# Antibody Fv substitutions against a SnoaL-like domain-containing protein

The target is a bacterial SnoaL-like domain-containing protein: MAAKEVIMAYVEALGKGDVPTAFSYFSEEVQWHQPGNNQFSGLKKGADEIGKMISSMMEVSKGTFALTPNGNLMGNGNLVAMPLRFSGTIDDRKMDMSGIDLFQVEAGKITEIWLFSEDQEAEDTFWGK

The starting Fv, with its heavy (H:) and light (L:) chains each numbered sequentially, is: VH: QVQLQESGPGLVKPSETLSLTCTVSGFNVGFSNWHWVRQAPGKGLEWLGVILSNGRTNYNTPFTSRLTISVDTSKNQFSLKLSSVTAADTAVYYCARSEGLPIDHWGQGTLVTVSS VL: EIVLTQSPDFQSVTPKEKVTITCRASQSVLSLLHWYQQKPDQSPKLLIKHADELVSGIPSRFSGSGSGTDFTLTINSLEAEDAATYYCQQAYGFPYTFGQGTKLEIK

Folding the sequences together gives this model.
Amino acid sequence: MAAKEVIMAYVEALGKGDVPTAFSYFSEEVQWHQPGNNQFSGLKKGADEIGKMISSMMEVSKGTFALTPNGNLMGNGNLVAMPLRFSGTIDDRKMDMSGIDLFQVEAGKITEIWLFSEDQEAEDTFWGK
Amino acid sequence: QVQLQESGPGLVKPSETLSLTCTVSGFNVGFSNWHWVRQAPGKGLEWLGVILSNGRTNYNTPFTSRLTISVDTSKNQFSLKLSSVTAADTAVYYCARSEGLPIDHWGQGTLVTVSS
Amino acid sequence: EIVLTQSPDFQSVTPKEKVTITCRASQSVLSLLHWYQQKPDQSPKLLIKHADELVSGIPSRFSGSGSGTDFTLTINSLEAEDAATYYCQQAYGFPYTFGQGTKLEIK
């Protein structure tokens, strides 16, 4: 399965809230890199840590965190870039910005993900420590 | 401070549609995920379905043809419609919220009896 | 569908004793398993989220452990108000499912 097809299927499953299908595209050793210097920043290893991070982001934002694709997937070999928009509200703090998830795909599985945020300082302030 | 309150008829005739409303206070219904869960007398909890903050729904398999969950943001409410009910649908119905993945707030529950 | 099987179904317990309730999943749910307490004629209350995270306001005598398929809820020193039915619930995959419940009564 081509790398872009893997990411399209992953994103579709996430949009439905179908976590098992989405996470079935992760390799066992998947690595997710959150940028910046906030409570979620850093490396998450494996589906369990990624799932806890996503659940915690929803809890901290009181369900307002939203992430949507914002453009076509862009491929380069086994790498796929997904433009995205993400937003949320925590009390009186608001975030609404563009970003990119970069995926590495090997043997039909996502092995590594890096989020790039348009305004890292704003994201760090939004999530806090 | 988030409070959930179920309302609707306590008695529904077989083959008719069970209709319940959950009124949300202290929180905007347009955010979070909103669930319906039921409990037949003397039995365990049964998850019926959810409407996600993005408007997508997911229903438990036996209910996919009979269940509709919807949101009314103008009234700060979400609702359940379950068509073609039988006596097997007699239960206490709970509305509930999840901000992350765990369900963290529950309504008080309302008994719905399906009987002629 | 992910089946959650709790053990025991019922337990009669003396105050101050340690109680252990188990939940086994038919397939891995990672750590996306949650525990609820339901007292008679009341709605469920979330006790433990993500297998081992105690919810704010819940007494520290409650704890959770496990990941994958095997999970445990522990009450380290049972109090009379802990008489209730306890449910595990997975939020890993739709449909969400509950265990069948474990009823605790005071001797």

None of these binders has been made or tested, and the structures and binding effects are all predictions.

## Round 1: L:K49D

The predicted verdict on L:K49D is that it is detrimental. L:K49 is a framework residue, but it reaches the target, lying against the helical residue E59 and forming a salt bridge with it. Aspartate is shorter and reverses the charge, so it probably trades an attraction for a repulsion. The variant has no reliable placement on the target in which to check this, and the starting Fv remains the working design.

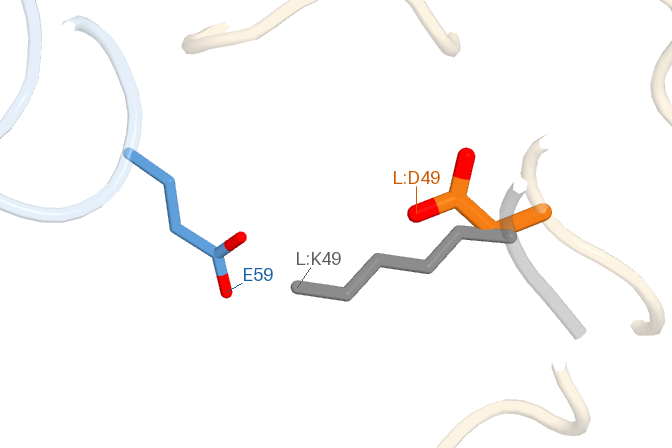
L:K49D beside target E59, with the old side chain in gray, the new one in orange and the target in blue. Here and below, any dashes link polar atoms that lie close in one sampled model; some don't hold up in repeat predictions, and the text doesn't count them.

## Round 2: H:L52I

For binding to the target, H:L52I is predicted to be harmful. The leucine, in CDR-H2, rests against target K16. Isoleucine is just as large and similarly hydrophobic, but it branches closer to the backbone, which may suit this loop less well. The modelled complex is too uncertain to show what changes, and the leucine stays.

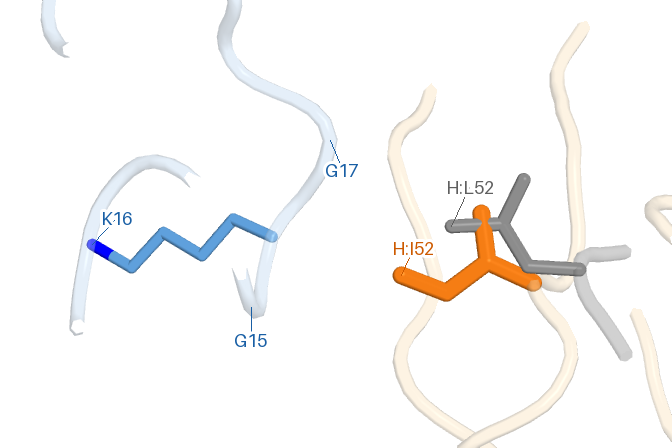
H:L52I with target G15, K16 and G17.

## Round 3: H:F31E and L:Y92M

With H:F31E and L:Y92M together, interaction with the target is expected to be disfavoured. In the working design, H:F31 in CDR-H1 lies against target T64, while L:Y92 in CDR-L3 covers target V19 and P20. The pair removes an aromatic ring from each site, putting a charge at one and a flexible chain at the other. Either could cost packing, but no dependable pose emerges and their effects cannot be separated. Neither is kept.

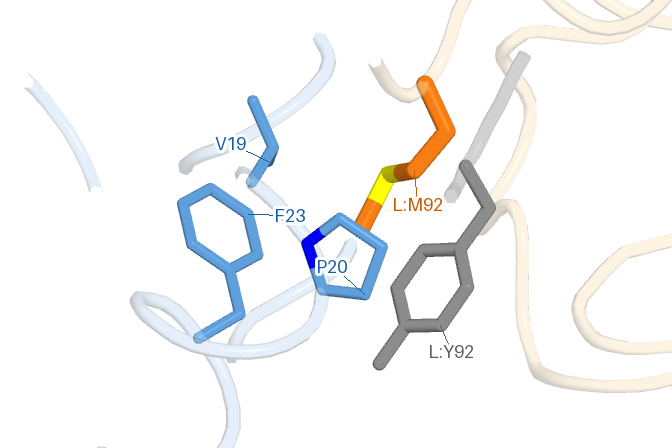
L:Y92M with target V19, P20 and F23.

## Round 4: H:L52Y and L:Y92V

H:L52Y with L:Y92V yields a binder predicted to grip the target less firmly than the working design. Tyrosine may be too bulky where H:L52 meets target K16, and valine may be too short to reach V19 and P20 as L:Y92 does. Both ideas rest on the old contacts, because the new binding geometry is again unresolved. The pair is set aside.

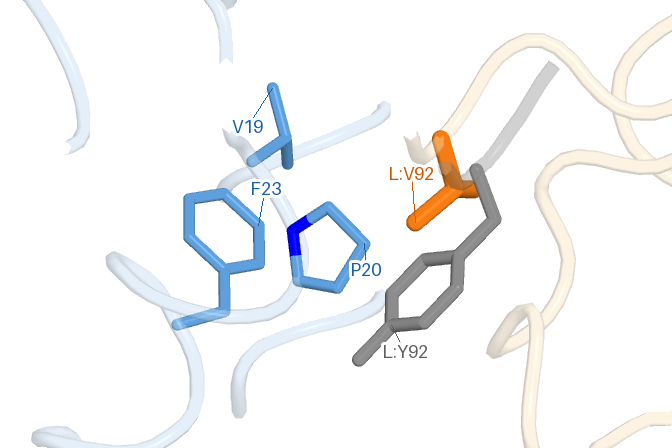
L:Y92V with target V19, P20 and F23.

## Round 5: L:L32F

The computed verdict on L:L32F is a large benefit. The leucine in CDR-L1 makes no consistent contact with the target, whereas phenylalanine reaches F23, G51 and K52 on its helices. Glycine leaves an exposed patch of helix on which a flat ring can settle, here with an aromatic partner and the long lysine side chain nearby. Filling that space is the likely source of the gain, and L:F32 enters the working design.

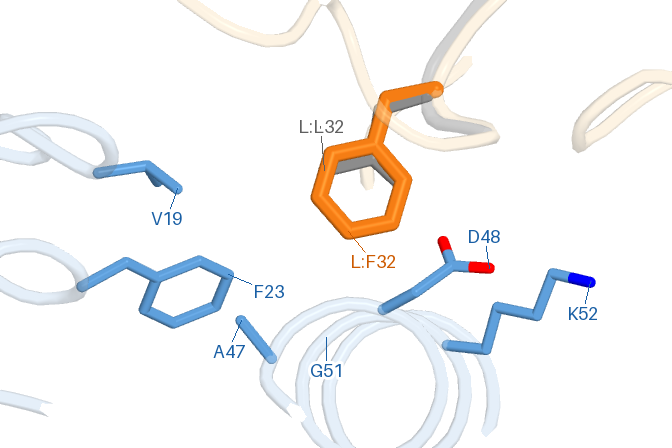
L:L32F with target V19, F23, A47, D48, G51 and K52.

## Round 6: H:R56Y

For target binding, H:R56Y is modelled as beneficial. This CDR-H2 arginine forms a salt bridge with target E12 in the starting complex, but in the working design it only leans on G15 and K16. Tyrosine retains the K16 contact alone, so added contacts do not explain the result. Plausibly, a neutral ring is a better neighbour for lysine than another positive charge. H:Y56 is carried forward.

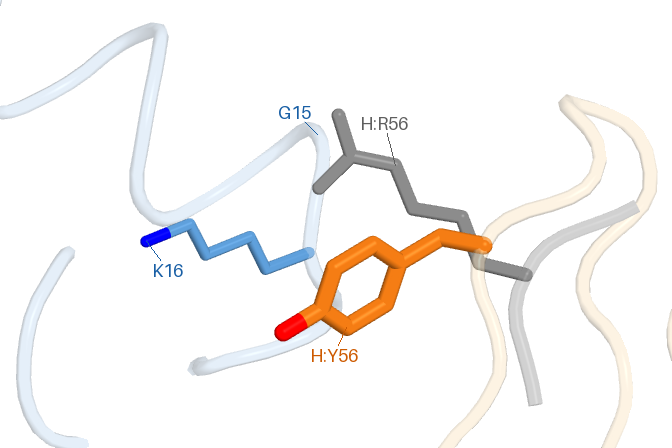
H:R56Y with target G15 and K16.

## Round 7: H:F31Y

Under H:F31Y, the predicted interaction is essentially unaffected. Phenylalanine touches target T64, and tyrosine touches both T64 and the adjacent G63. The shared ring seems to do the useful work against this loop, with the hydroxyl tolerated but adding little. The working design keeps H:F31.

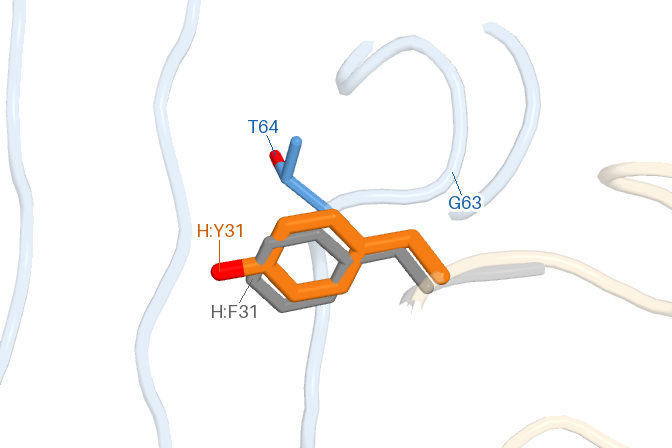
H:F31Y with target G63 and T64.

## Round 8: H:E99L

H:E99L gives a binder expected to hold the target more firmly than the working design. Both glutamate and leucine at this CDR-H3 position sit against target E59 and K62, and H:F31 now reaches G63 as well. The glutamate makes no salt bridge with K62 and lies beside another acid. Leucine probably preserves the packing while avoiding repulsion and the cost of partly burying a charge. The substitution is adopted.

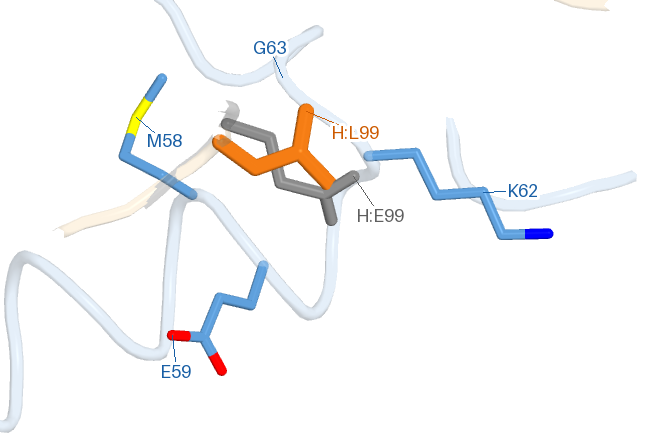
H:E99L with target M58, E59, K62 and G63.

## Round 9: L:L30M

L:L30M comes out as inconsequential in the prediction. Methionine meets the same target residues as the CDR-L1 leucine, namely F23, A47 and D48. This patch apparently accepts either medium-sized hydrophobic side chain, branched or not, and L:L30 stays.

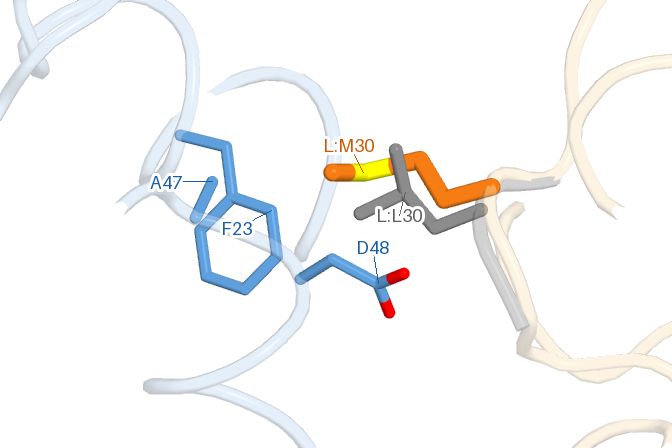
L:L30M with target F23, A47 and D48.

## Round 10: H:L101I

As far as predicted binding goes, H:L101I is neutral. The CDR-H3 leucine lies against target S55 and hydrogen-bonds to it through its own backbone. Isoleucine keeps the packing and loses the bond, which suggests that this particular bond contributes little. The working design retains H:L101.

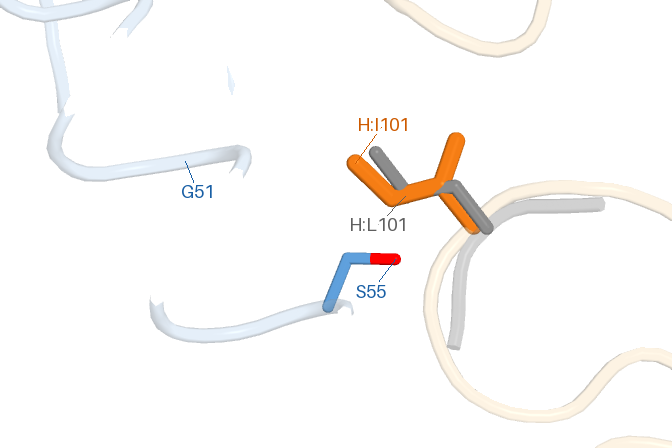
H:L101I with target G51 and S55.

## Round 11: H:S32A and H:L99I

With H:S32A and H:L99I, interaction with the target is predicted to be favoured. H:S32 in CDR-H1 bonds to the backbone of target K62 in the starting complex, but by now it has no persistent contact, and neither does alanine. At H:99, isoleucine keeps K62 and exchanges E59 for M58, a more natural partner for a hydrophobic side chain. Meanwhile, the H:L101 backbone bond to S55 disappears.

The M58 contact is an attractive explanation, although alanine could also help by shaping its loop, and neither substitution is examined alone. Both join the working design.

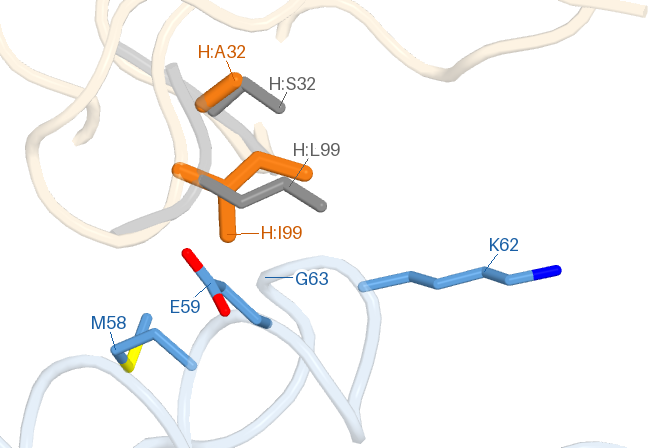
H:L99I and H:S32A with target M58, E59, K62 and G63.

## Round 12: H:F31G and H:L52I

H:F31G with H:L52I produces a binder whose modelled grip is far weaker than that of the working design. H:F31 covers target G63 and T64, whereas glycine only grazes G63. Isoleucine at H:52 still meets K16. Elsewhere, H:L101 regains its backbone bond to S55, and L:S31 loses its backbone bond to D48.

Removing the ring, and perhaps loosening CDR-H1, looks costly. However, H:L52I is unfavourable by itself in round 2, so the loss cannot be assigned to glycine alone. Both are dropped.

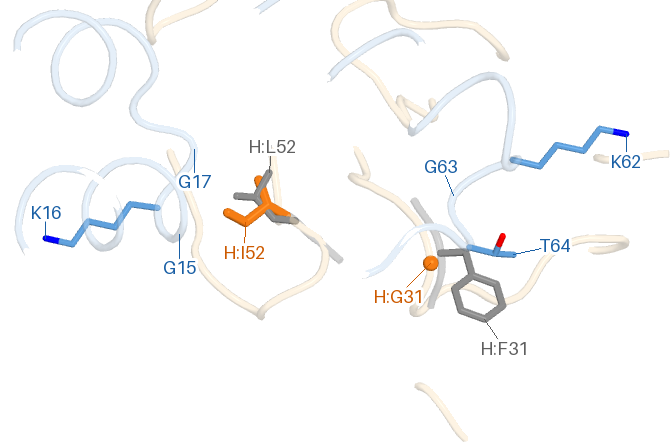
H:L52I and H:F31G with target G15, K16, G17, K62, G63 and T64.

## Round 13: H:N54S and L:E53W

The computed verdict on H:N54S with L:E53W is unfavourable. H:N54 in CDR-H2 hydrogen-bonds to the backbone of target G15, which the shorter serine scarcely reaches. In CDR-L2, L:E53 has no stable contact, while tryptophan settles against target K52, as L:H50 now does too. The new packing may fail to repay the lost bond, or the bulky tryptophan may carry a cost of its own. The working design is unchanged.

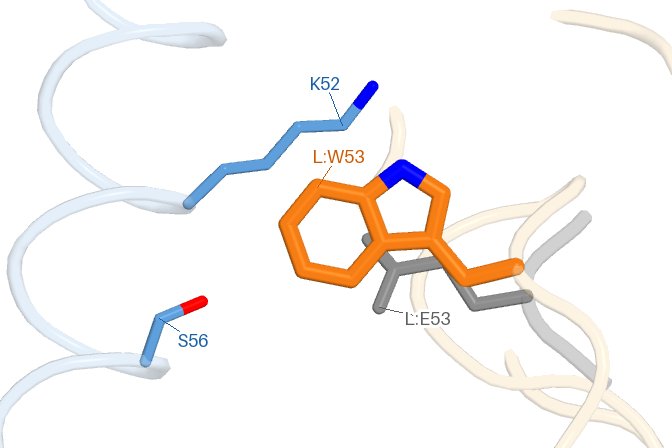
L:E53W with target K52 and S56.

## Round 14: H:N54Q and L:S31R

For binding to the target, H:N54Q with L:S31R is predicted to be detrimental. Glutamine keeps the amide but is longer, and it merely brushes target G15 without the hydrogen bond. In CDR-L1, L:S31 bonds to target D48 through both backbone and side chain. Arginine replaces these bonds with a salt bridge to D48 and lies along D48 and K52, bringing its positive charge close to the lysine.

H:Y56 gains contact with G15 and the H:L101 backbone bond to S55 returns, apparently without compensating. The lost bonds and the charge repulsion could each contribute, and neither substitution is kept.

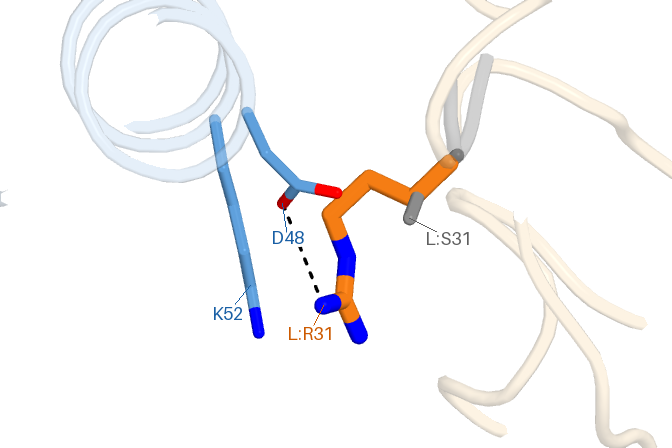
L:S31R with target D48 and K52.

## The resulting design

The best design of the series carries L:L32F, H:S32A, H:R56Y and H:E99I, the last by way of leucine. It is predicted to bind far better than the starting Fv, and its interface is modelled with confidence.

Its sequence is: VH: QVQLQESGPGLVKPSETLSLTCTVSGFNVGFANWHWVRQAPGKGLEWLGVILSNGYTNYNTPFTSRLTISVDTSKNQFSLKLSSVTAADTAVYYCARSIGLPIDHWGQGTLVTVSS VL: EIVLTQSPDFQSVTPKEKVTITCRASQSVLSFLHWYQQKPDQSPKLLIKHADELVSGIPSRFSGSGSGTDFTLTINSLEAEDAATYYCQQAYGFPYTFGQGTKLEIK

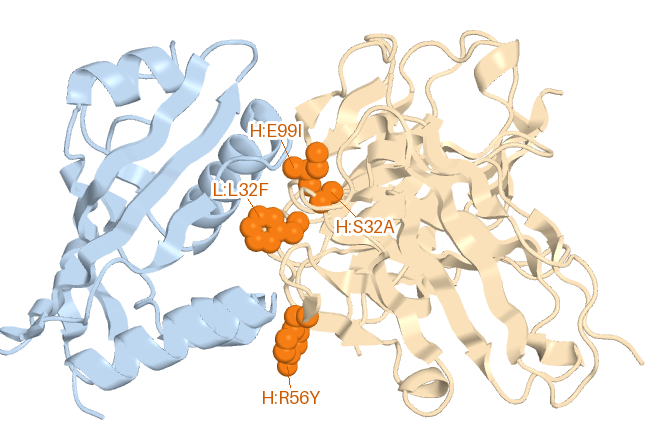
The whole final complex, with the target in pale blue, the binder in pale orange and the side chains that differ from the start as orange spheres.

## What this target wants from a binder

On the target's helices, the predictions favour an aromatic ring at L:32 against F23, G51 and K52, the largest gain from a single substitution. Around it, L:30 takes leucine or methionine, L:Y92 covers V19 and P20, and L:F94 meets the loop residue G17. The polar anchors are L:K49 with target E59, L:S31 with D48, and both L:H50 and the H:G100 backbone with S55.

In the heavy chain, the predictions favour uncharged packing beside the target's lysines. That means leucine at H:52 and tyrosine at H:56 against K16, and an aliphatic residue at H:99 joining H:F27 against K62, with isoleucine also reaching M58. Either phenylalanine or tyrosine serves at H:31, and asparagine at H:54 has the length to bond to the backbone of G15.

The predictions argue against aspartate at L:49 and isoleucine at H:52. With less certainty, since the evidence comes from paired substitutions, they also discourage removing the rings at H:31 and L:92 or giving up the hydrogen bonds of H:N54 and L:S31, even when new contacts appear in exchange.